The target is a peptidase inhibitor family I36 protein from Nonomuraea angiospora.

Target sequence: MAHLMCRVVLAATFASAGLAVPGVAHAGRPDTSCPDSSICGWMRSHGGGAPAVVYEEWEAAGFMYPPVSTVENRTEDPWCFYEQPMFSGRQRRVNPGEMVESLGFRAESAHRTGCIR

Starting minibinder: MLTKEEIRETIKELAAEPARIWVEDNGGNKGVEEILKIMREPIEEMKKHPEKVRLDLEFYREFAKQLLERVENEELKEQIREIIEELEEILA

Co-folded model of the target and the binder:
Amino acid sequence: MAHLMCRVVLAATFASAGLAVPGVAHAGRPDTSCPDSSICGWMRSHGGGAPAVVYEEWEAAGFMYPPVSTVENRTEDPWCFYEQPMFSGRQRRVNPGEMVESLGFRAESAHRTGCIR
Amino acid sequence: MLTKEEIRETIKELAAEPARIWVEDNGGNKGVEEILKIMREPIEEMKKHPEKVRLDLEFYREFAKQLLERVENEELKEQIREIIEELEEILA
Repeated sequence: MAHLMCRVVLAATFASAGLAVPGVAHAGRPDTSCPDSSICGWMRSHGGGAPAVVYEEWEAAGFMYPPVSTVENRTEDPWCFYEQPMFSGRQRRVNPGEMVESLGFRAESAHRTGCIR
Repeated sequence: MLTKEEIRETIKELAAEPARIWVEDNGGNKGVEEILKIMREPIEEMKKHPEKVRLDLEFYREFAKQLLERVENEELKEQIREIIEELEEILA
């Protein structure tokens, strides 16, 4: 019964239709699968392609599944990623516009607005 | 396919260790004060979108319940009860 995959069900609920803006390129980055104004995560270090998780800028994940090692912050606020649920363990600040190819740990929770501790 | 009961049991299992860590390993009462402070803005933001984040709010509620079982300080217990009551109203 351990590790039932509640978040798999939640991932299906994030299939939002993206707003297509023809001809607009993101400065300094190729077009990615991480939507604007979102937080994205990938399971492995140096992740790419479709994110394993996508969060809206108003969300705060007390428990993230799957855990992520690569993250991208396409919001305007700093975020803090944590190794354990409910913002415990090692932490890493991820600034607006930053992509961190390896957090140094697998994150299981994250919140806006930066690391308070 | 997960049933509602299976989801609730999973949340209970997943919330217990973080609650233990905050009470035992993150500075005792000061650590508990800190996690309650951290939780305020997320709750305020997510309650604006309750259908999209129901599981997240349920996790917060269970985490708070696990804190309440472990914390001895009466002022902190009252703060935790207030958060639980707020979350129950949102999830009702």

Every structure and binding effect described here is a computed prediction, not a measurement.

Round 1 changes the binder's glutamate 13 to arginine and isoleucine 21 to glycine. Glu13 has no lasting target contact, and Ile21 only grazes target Gln84 and Ser88. With these swaps included, predicted binding tracks the starting design closely, so that design remains the running best. Neither new residue engages the target, and the binder shifts, losing its salt bridges to target Arg112, which suggests they are dispensable.

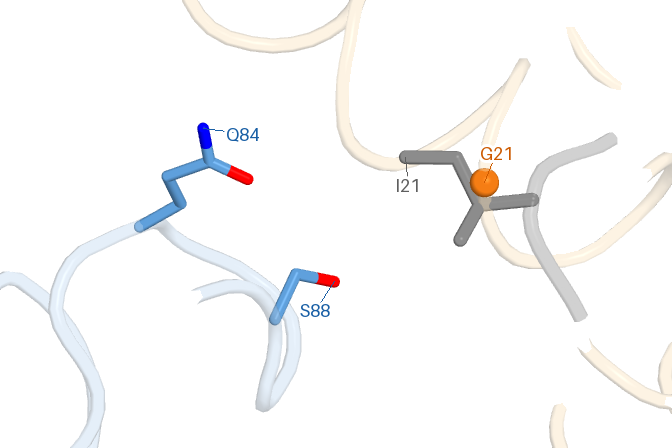
Isoleucine 21 to glycine near target Gln84 and Ser88, with the old side chain gray, the new residue orange and the target blue. Each close-up shows one of several predicted models, with close polar atoms joined by dashes; the discussion ignores those that don't recur across predictions.

Round 2 changes asparagine 26 to phenylalanine, in a binder loop that brushes target Ser88. Carrying this swap, the binder is about unchanged in predicted binding, and the running best stands. The ring rests on target Arg117, but the pose shifts and contacts with target Cys6 and Arg112 are lost, perhaps cancelling any benefit.

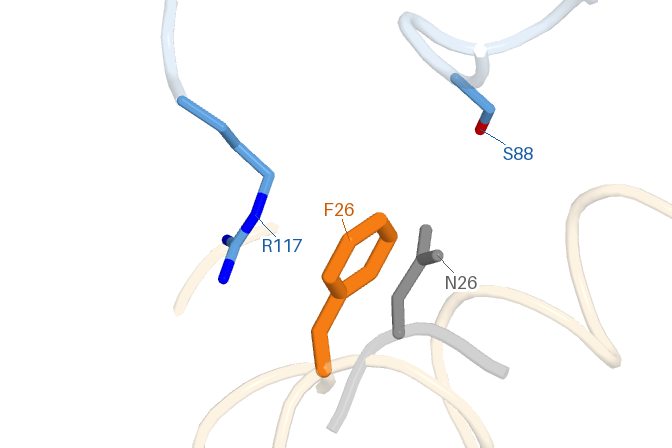
Asparagine 26 to phenylalanine, with target Ser88 and Arg117.

Round 3 changes methionine 39 to tryptophan, where the binder's second helix meets target Met86. The binding outlook is likely neutral, and the swap is left behind. Tryptophan keeps the Met86 contact, so this position seems to tolerate a larger hydrophobic side chain without profiting from it.

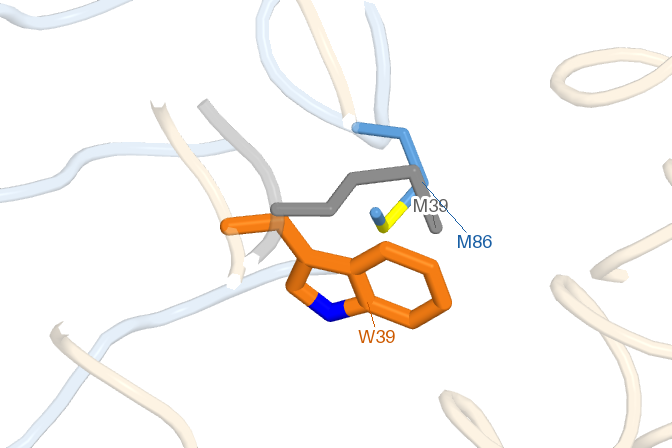
Methionine 39 to tryptophan, beside target Met86.

Round 4 changes the binder's phenylalanine 63 to isoleucine, in the third helix, where the ring also lies against target Met86. For binding, the swap is predicted to be severely detrimental, and it is discarded. No reliable pose emerges, so new contacts cannot be read. Possibly the shorter, branched side chain cannot fill the ring's space beside Met86.

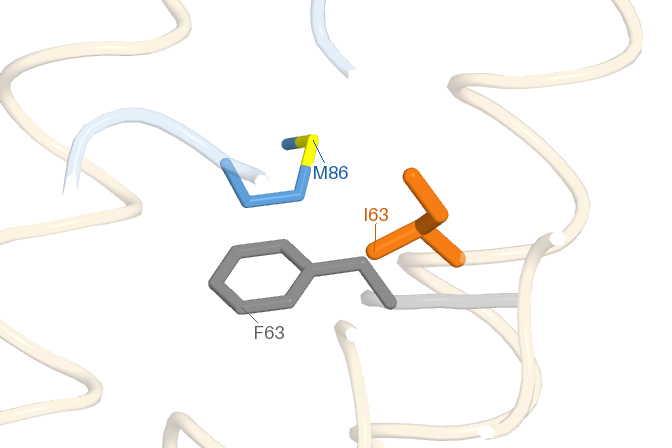
Binder phenylalanine 63 to isoleucine, with target Met86.

Round 5 changes the binder's leucine 55 to serine and phenylalanine 63 to tyrosine. Leu55 has no steady partner on the target, while Phe63 touches target Met86. The predicted consequence for complex formation is little difference, and neither swap is kept. Ser55 stays unengaged and Tyr63 preserves the contact. Set beside isoleucine, tyrosine suggests that an aromatic ring matters here.

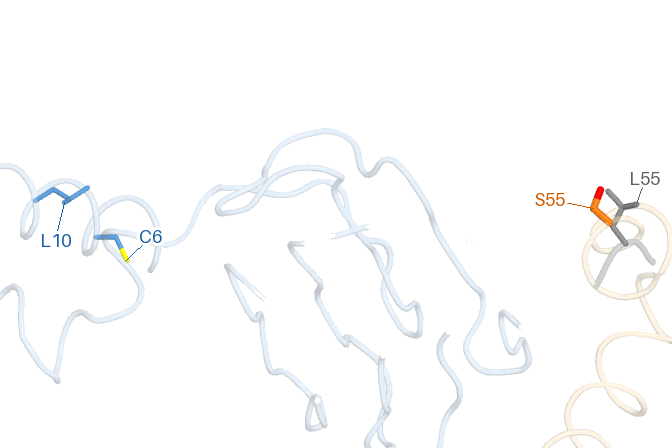
Leucine 55 to serine, with target Cys6 and Leu10.

Round 6 changes glutamate 6 to aspartate, at a site in the binder's first helix with no stable target contact. As I read the prediction, this is a non-event for binding, and the running best stays. Aspartate keeps the charge and likewise finds no partner, which probably explains the indifference.

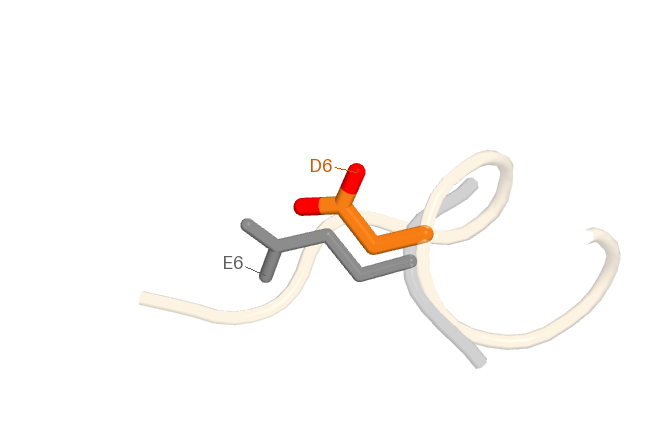
Glutamate 6 to aspartate, with the old binder laid onto the new pose and no target residue close enough to draw.

Round 7 changes leucine 14 to phenylalanine, where the binder's first helix leans on target Phe63. As long as this swap is included, the binder is expected to underperform the running best, so leucine stays. The ring keeps that contact and also reaches target Arg7 and Leu10. Touching more need not mean fitting better, and the extra bulk may crowd this spot.

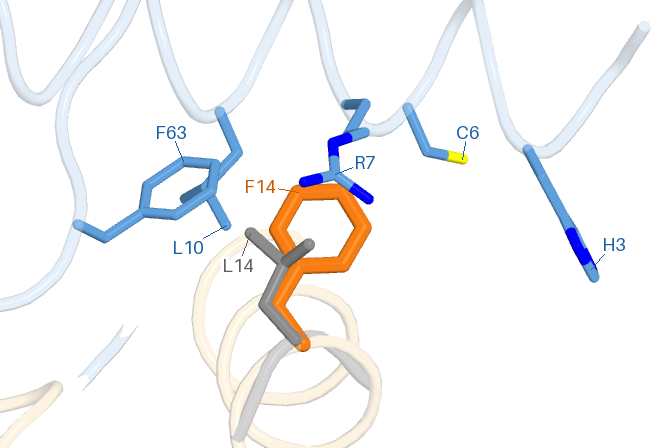
Leucine 14 to phenylalanine near target Arg7, Leu10 and Phe63, with the old binder laid onto the new pose.

Round 8 changes phenylalanine 59 to isoleucine, in the binder's third helix, where the ring nestles against target Gly62, Phe63 and Met86. Carrying isoleucine, the binder is impaired in predicted binding, and the swap is dropped. Ile59 still meets target Phe63 and Met86 and adds target Phe14, but loses Gly62. A flat ring probably covers the backbone of a glycine better than a branched chain can.

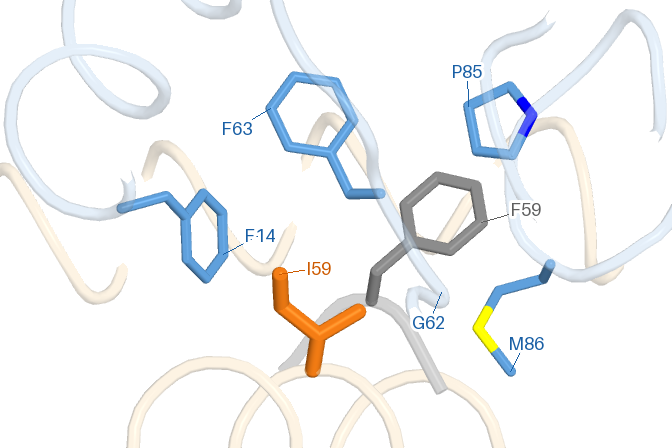
Phenylalanine 59 to isoleucine, among target Phe14, Gly62, Phe63, Pro85 and Met86.

Round 9 changes the binder's isoleucine 7 to arginine and leucine 55 to isoleucine. Neither original residue holds a target contact. The binding outlook is likely negative, and both swaps are set aside. The new residues make no steady contact either, while binder Glu45 loses its salt bridge to target Arg112. That bridge also disappears in neutral rounds, so the contacts do not explain the decline, and neither swap can be singled out.

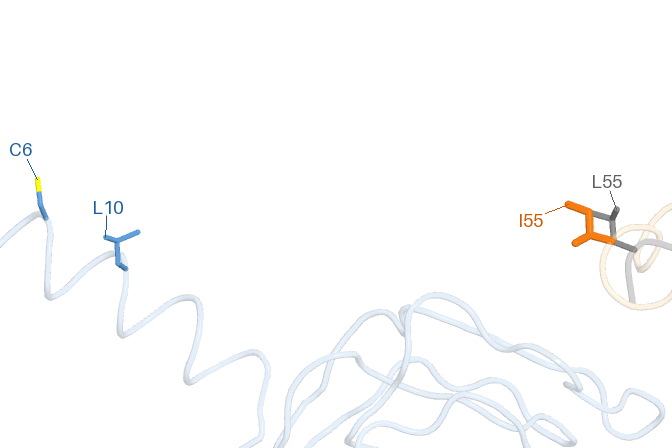
Leucine 55 to isoleucine, with target Cys6 and Leu10.

Round 10 changes the binder's methionine 1 to leucine and isoleucine 11 to phenylalanine, again at sites without a steady target contact. For binding, the pair is predicted to be beneficial, and this design becomes the running best. Neither Leu1 nor Phe11 settles against the target, so the contacts offer no explanation. Better packing within the binder is one possibility, and the credit belongs to the pair.

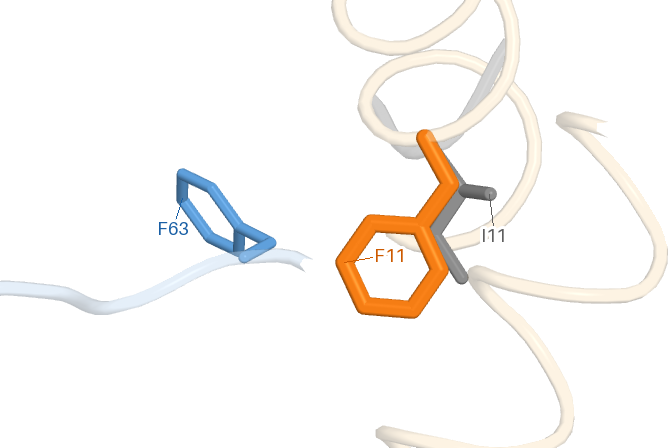
Isoleucine 11 to phenylalanine, with target Phe63.

Round 11 changes the binder's leucine 14 to serine, at its contact with target Phe63. The computed effect on complex formation is negligible, and leucine is retained. Serine still touches the same ring. Together with round 7, this suggests that the position tolerates a smaller side chain more readily than a larger one.

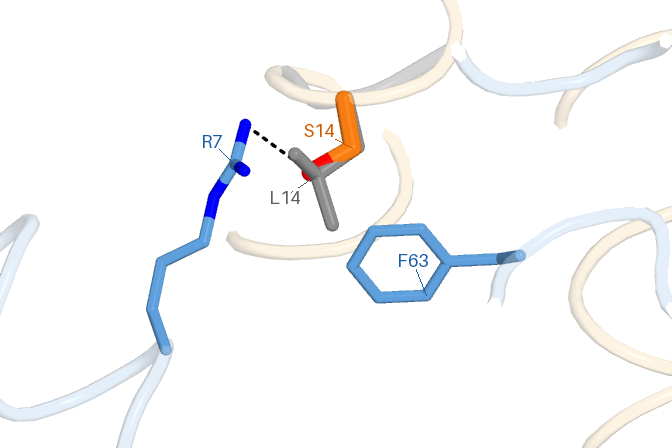
Leucine 14 to serine near target Arg7 and Phe63, with the old binder laid onto the new pose.

Round 12 changes the binder's asparagine 26 to phenylalanine again, now in a design where Asn26 has no consistent target contact. The way I see it, this is a predicted gain for binding, and Phe26 joins the running best. The ring lies on target Arg117, while binder Trp22 loses its hydrogen bond to target Ser88. Aromatic faces pair well with arginine's flat, positive end, which may account for the gain. The same swap is neutral in round 2, so its value appears to depend on the Leu1 and Phe11 background.

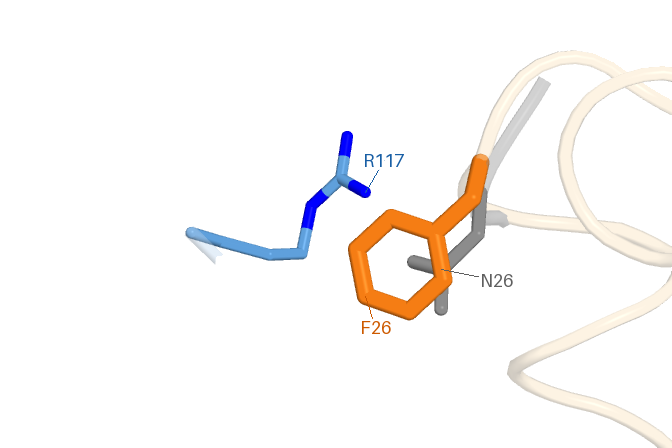
Asparagine 26 to phenylalanine beside target Arg117, with the old binder laid onto the new pose.

Round 13 changes glutamate 45 to leucine, where the binder's second helix just skims target Trp58. With leucine included, the binder is expected to underperform the running best, so glutamate stays. Leu45 now presses against Trp58, and hydrophobic contacts appear elsewhere, which leaves the loss unexplained. Perhaps a charged side chain is better suited to this spot.

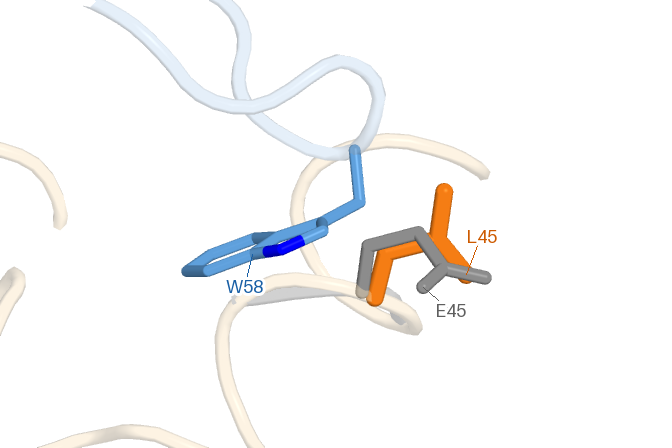
Glutamate 45 to leucine beside target Trp58, with the old binder laid onto the new pose.

Round 14 changes leucine 1 to phenylalanine, at the binder's N terminus, which has no regular contact with the target. Carrying this swap, the binder is predicted to bind less well than the running best, and Leu1 remains. The ring only grazes target Ser16, while binder Ile35 and Met46 gain contacts. Nothing in these changes clearly accounts for the loss.

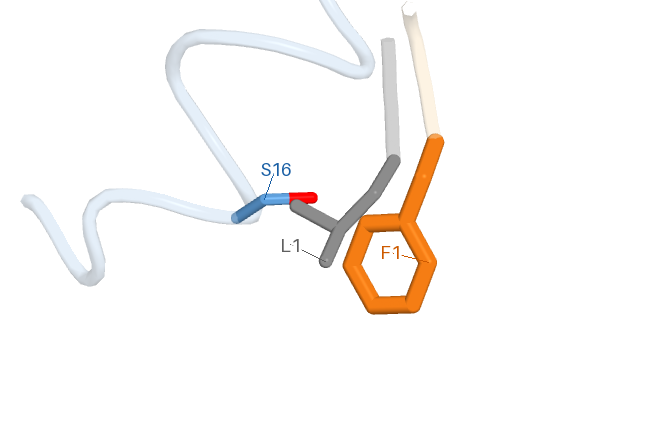
Leucine 1 to phenylalanine, with target Ser16.

Round 15 changes valine 53 to isoleucine, where the binder's third helix sits against target Trp58 and Glu59. The predicted outlook for binding is negative, and valine is kept. Although larger, Ile53 holds neither contact, and binder Glu34 comes away from target Ile116. The fit may be snug enough that one extra carbon disturbs it.

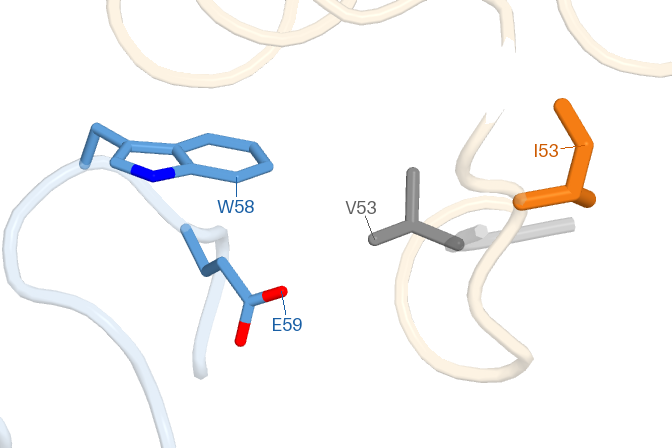
Valine 53 to isoleucine, with target Trp58 and Glu59.

Round 16 changes proline 18 to leucine and tryptophan 22 to methionine, both in the binder's first helix. Pro18 rests on target Pro85, and Trp22 hydrogen-bonds to the backbone of target Met86. For binding, the pair is predicted to be highly detrimental, and it is rejected. The binder can no longer be placed with confidence. Methionine lacks tryptophan's NH donor, and leucine reshapes the surface facing Pro85, so either or both could be responsible.

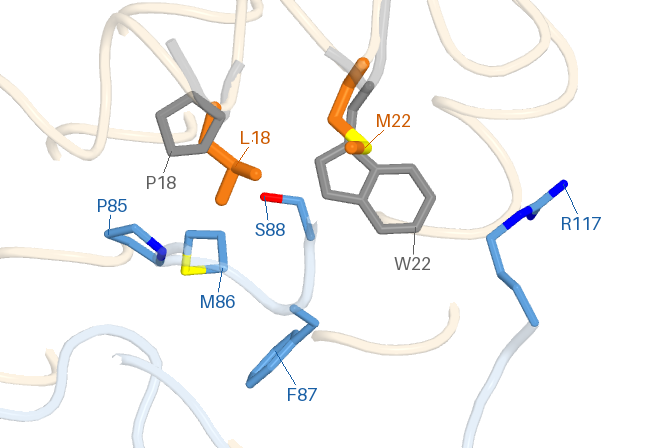
Proline 18 to leucine and tryptophan 22 to methionine, laid onto the earlier pose near target Pro85, Met86, Phe87, Ser88 and Arg117.

Round 17 changes the binder's phenylalanine 59 to glutamine. In the running best, this ring spans target Gly62, Phe63, Pro85 and Met86. The modelled consequence for complex formation is a large loss, and the ring stays. Of those partners, Gln59 keeps only target Phe63. With isoleucine worse and polar glutamine far worse, the site seems to need both hydrophobicity and a broad, flat shape.

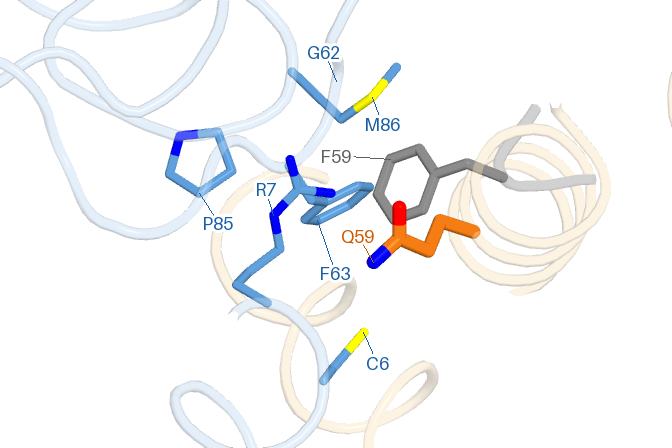
Phenylalanine 59 to glutamine, with target residues including Gly62, Phe63, Pro85 and Met86.

Round 18 changes the binder's threonine 10 to leucine and histidine 49 to phenylalanine. Thr10, in the first helix, touches target Cys6 and Leu10, while His49, in a loop, lies against target Trp58. I read the prediction as a heavy loss for binding, and neither swap is carried forward. The new leucine has no stable contact, Phe49 stays on Trp58, and binder Val53 loses target Glu59. Either site may be at fault, since neither swap is tried alone.

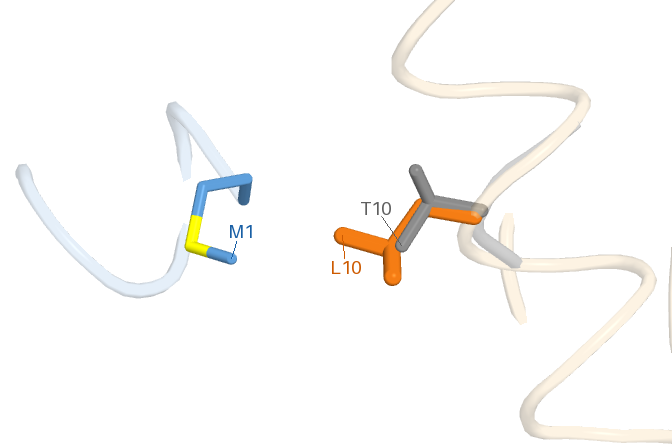
Threonine 10 to leucine near target Met1, with the old binder laid onto the new pose.

Round 19 changes aspartate 56 to asparagine, where the binder's third helix holds a negative charge close to the likewise negative target Glu59. With this swap included, the binder is predicted to outbind the running best, and it takes that place. Asn56 hydrogen-bonds to the backbone of target Ala60 and Gly62, and binder Trp22, Met46 and Lys52 gain contacts. The amide probably helps both by removing repulsion and by supplying a donor that aspartate lacks, with almost no change in size.

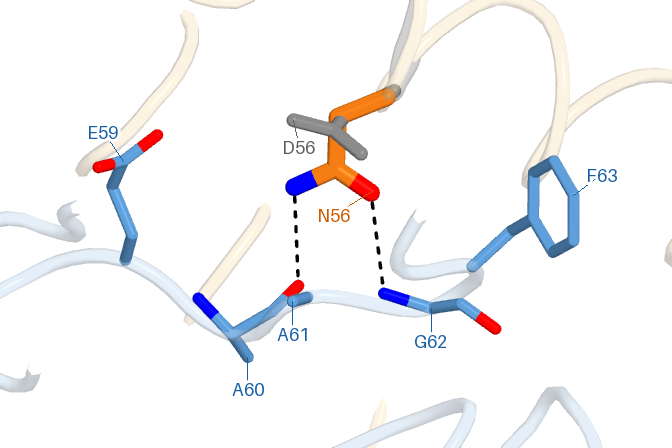
Aspartate 56 to asparagine, beside the target loop from Glu59 to Phe63.

This design is the best overall, with predicted binding far better than at the start. It carries methionine 1 to leucine, isoleucine 11 to phenylalanine, asparagine 26 to phenylalanine and aspartate 56 to asparagine.

Final sequence: LLTKEEIRETFKELAAEPARIWVEDFGGNKGVEEILKIMREPIEEMKKHPEKVRLNLEFYREFAKQLLERVENEELKEQIREIIEELEEILA

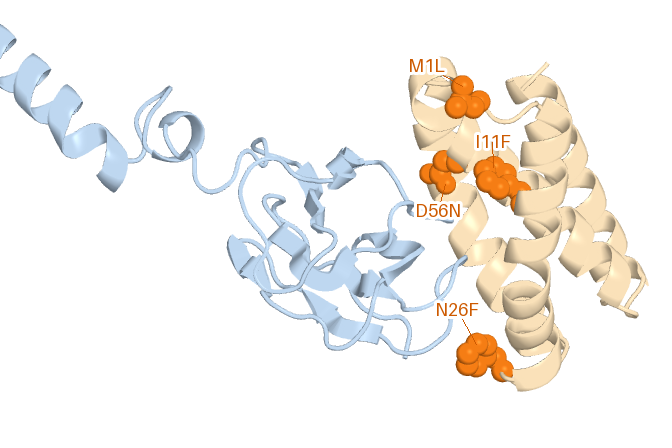
The whole final complex, with the target pale blue, the binder pale orange and the side chains that differ from the start as orange spheres.

The predictions favor a binder that surrounds target Met86 and the neighboring loops with hydrophobic, especially aromatic, side chains. The clearest cases are phenylalanine at binder position 59 and a ring, either phenylalanine or tyrosine, at 63. Binder Pro18 and Trp22, which meet target Pro85 and the Met86 backbone, are best preserved together, while position 39 accepts methionine or tryptophan.

Around that center, the predictions favor a neutral hydrogen-bonding amide at binder position 56, facing the backbone just beyond target Glu59, and a compact valine at 53 against target Trp58 and Glu59. They also favor phenylalanine at 26 against target Arg117, at least alongside binder Leu1 and Phe11, a pair that helps without steady target contact.

They disfavor a negative charge at binder position 56, the loss of the central rings, and extra bulk at 14 or 53. Adding hydrophobic surface merely to touch more of the target is also unreliable, since the binder's Phe14 and Leu45 variants both gain contacts yet lose predicted binding.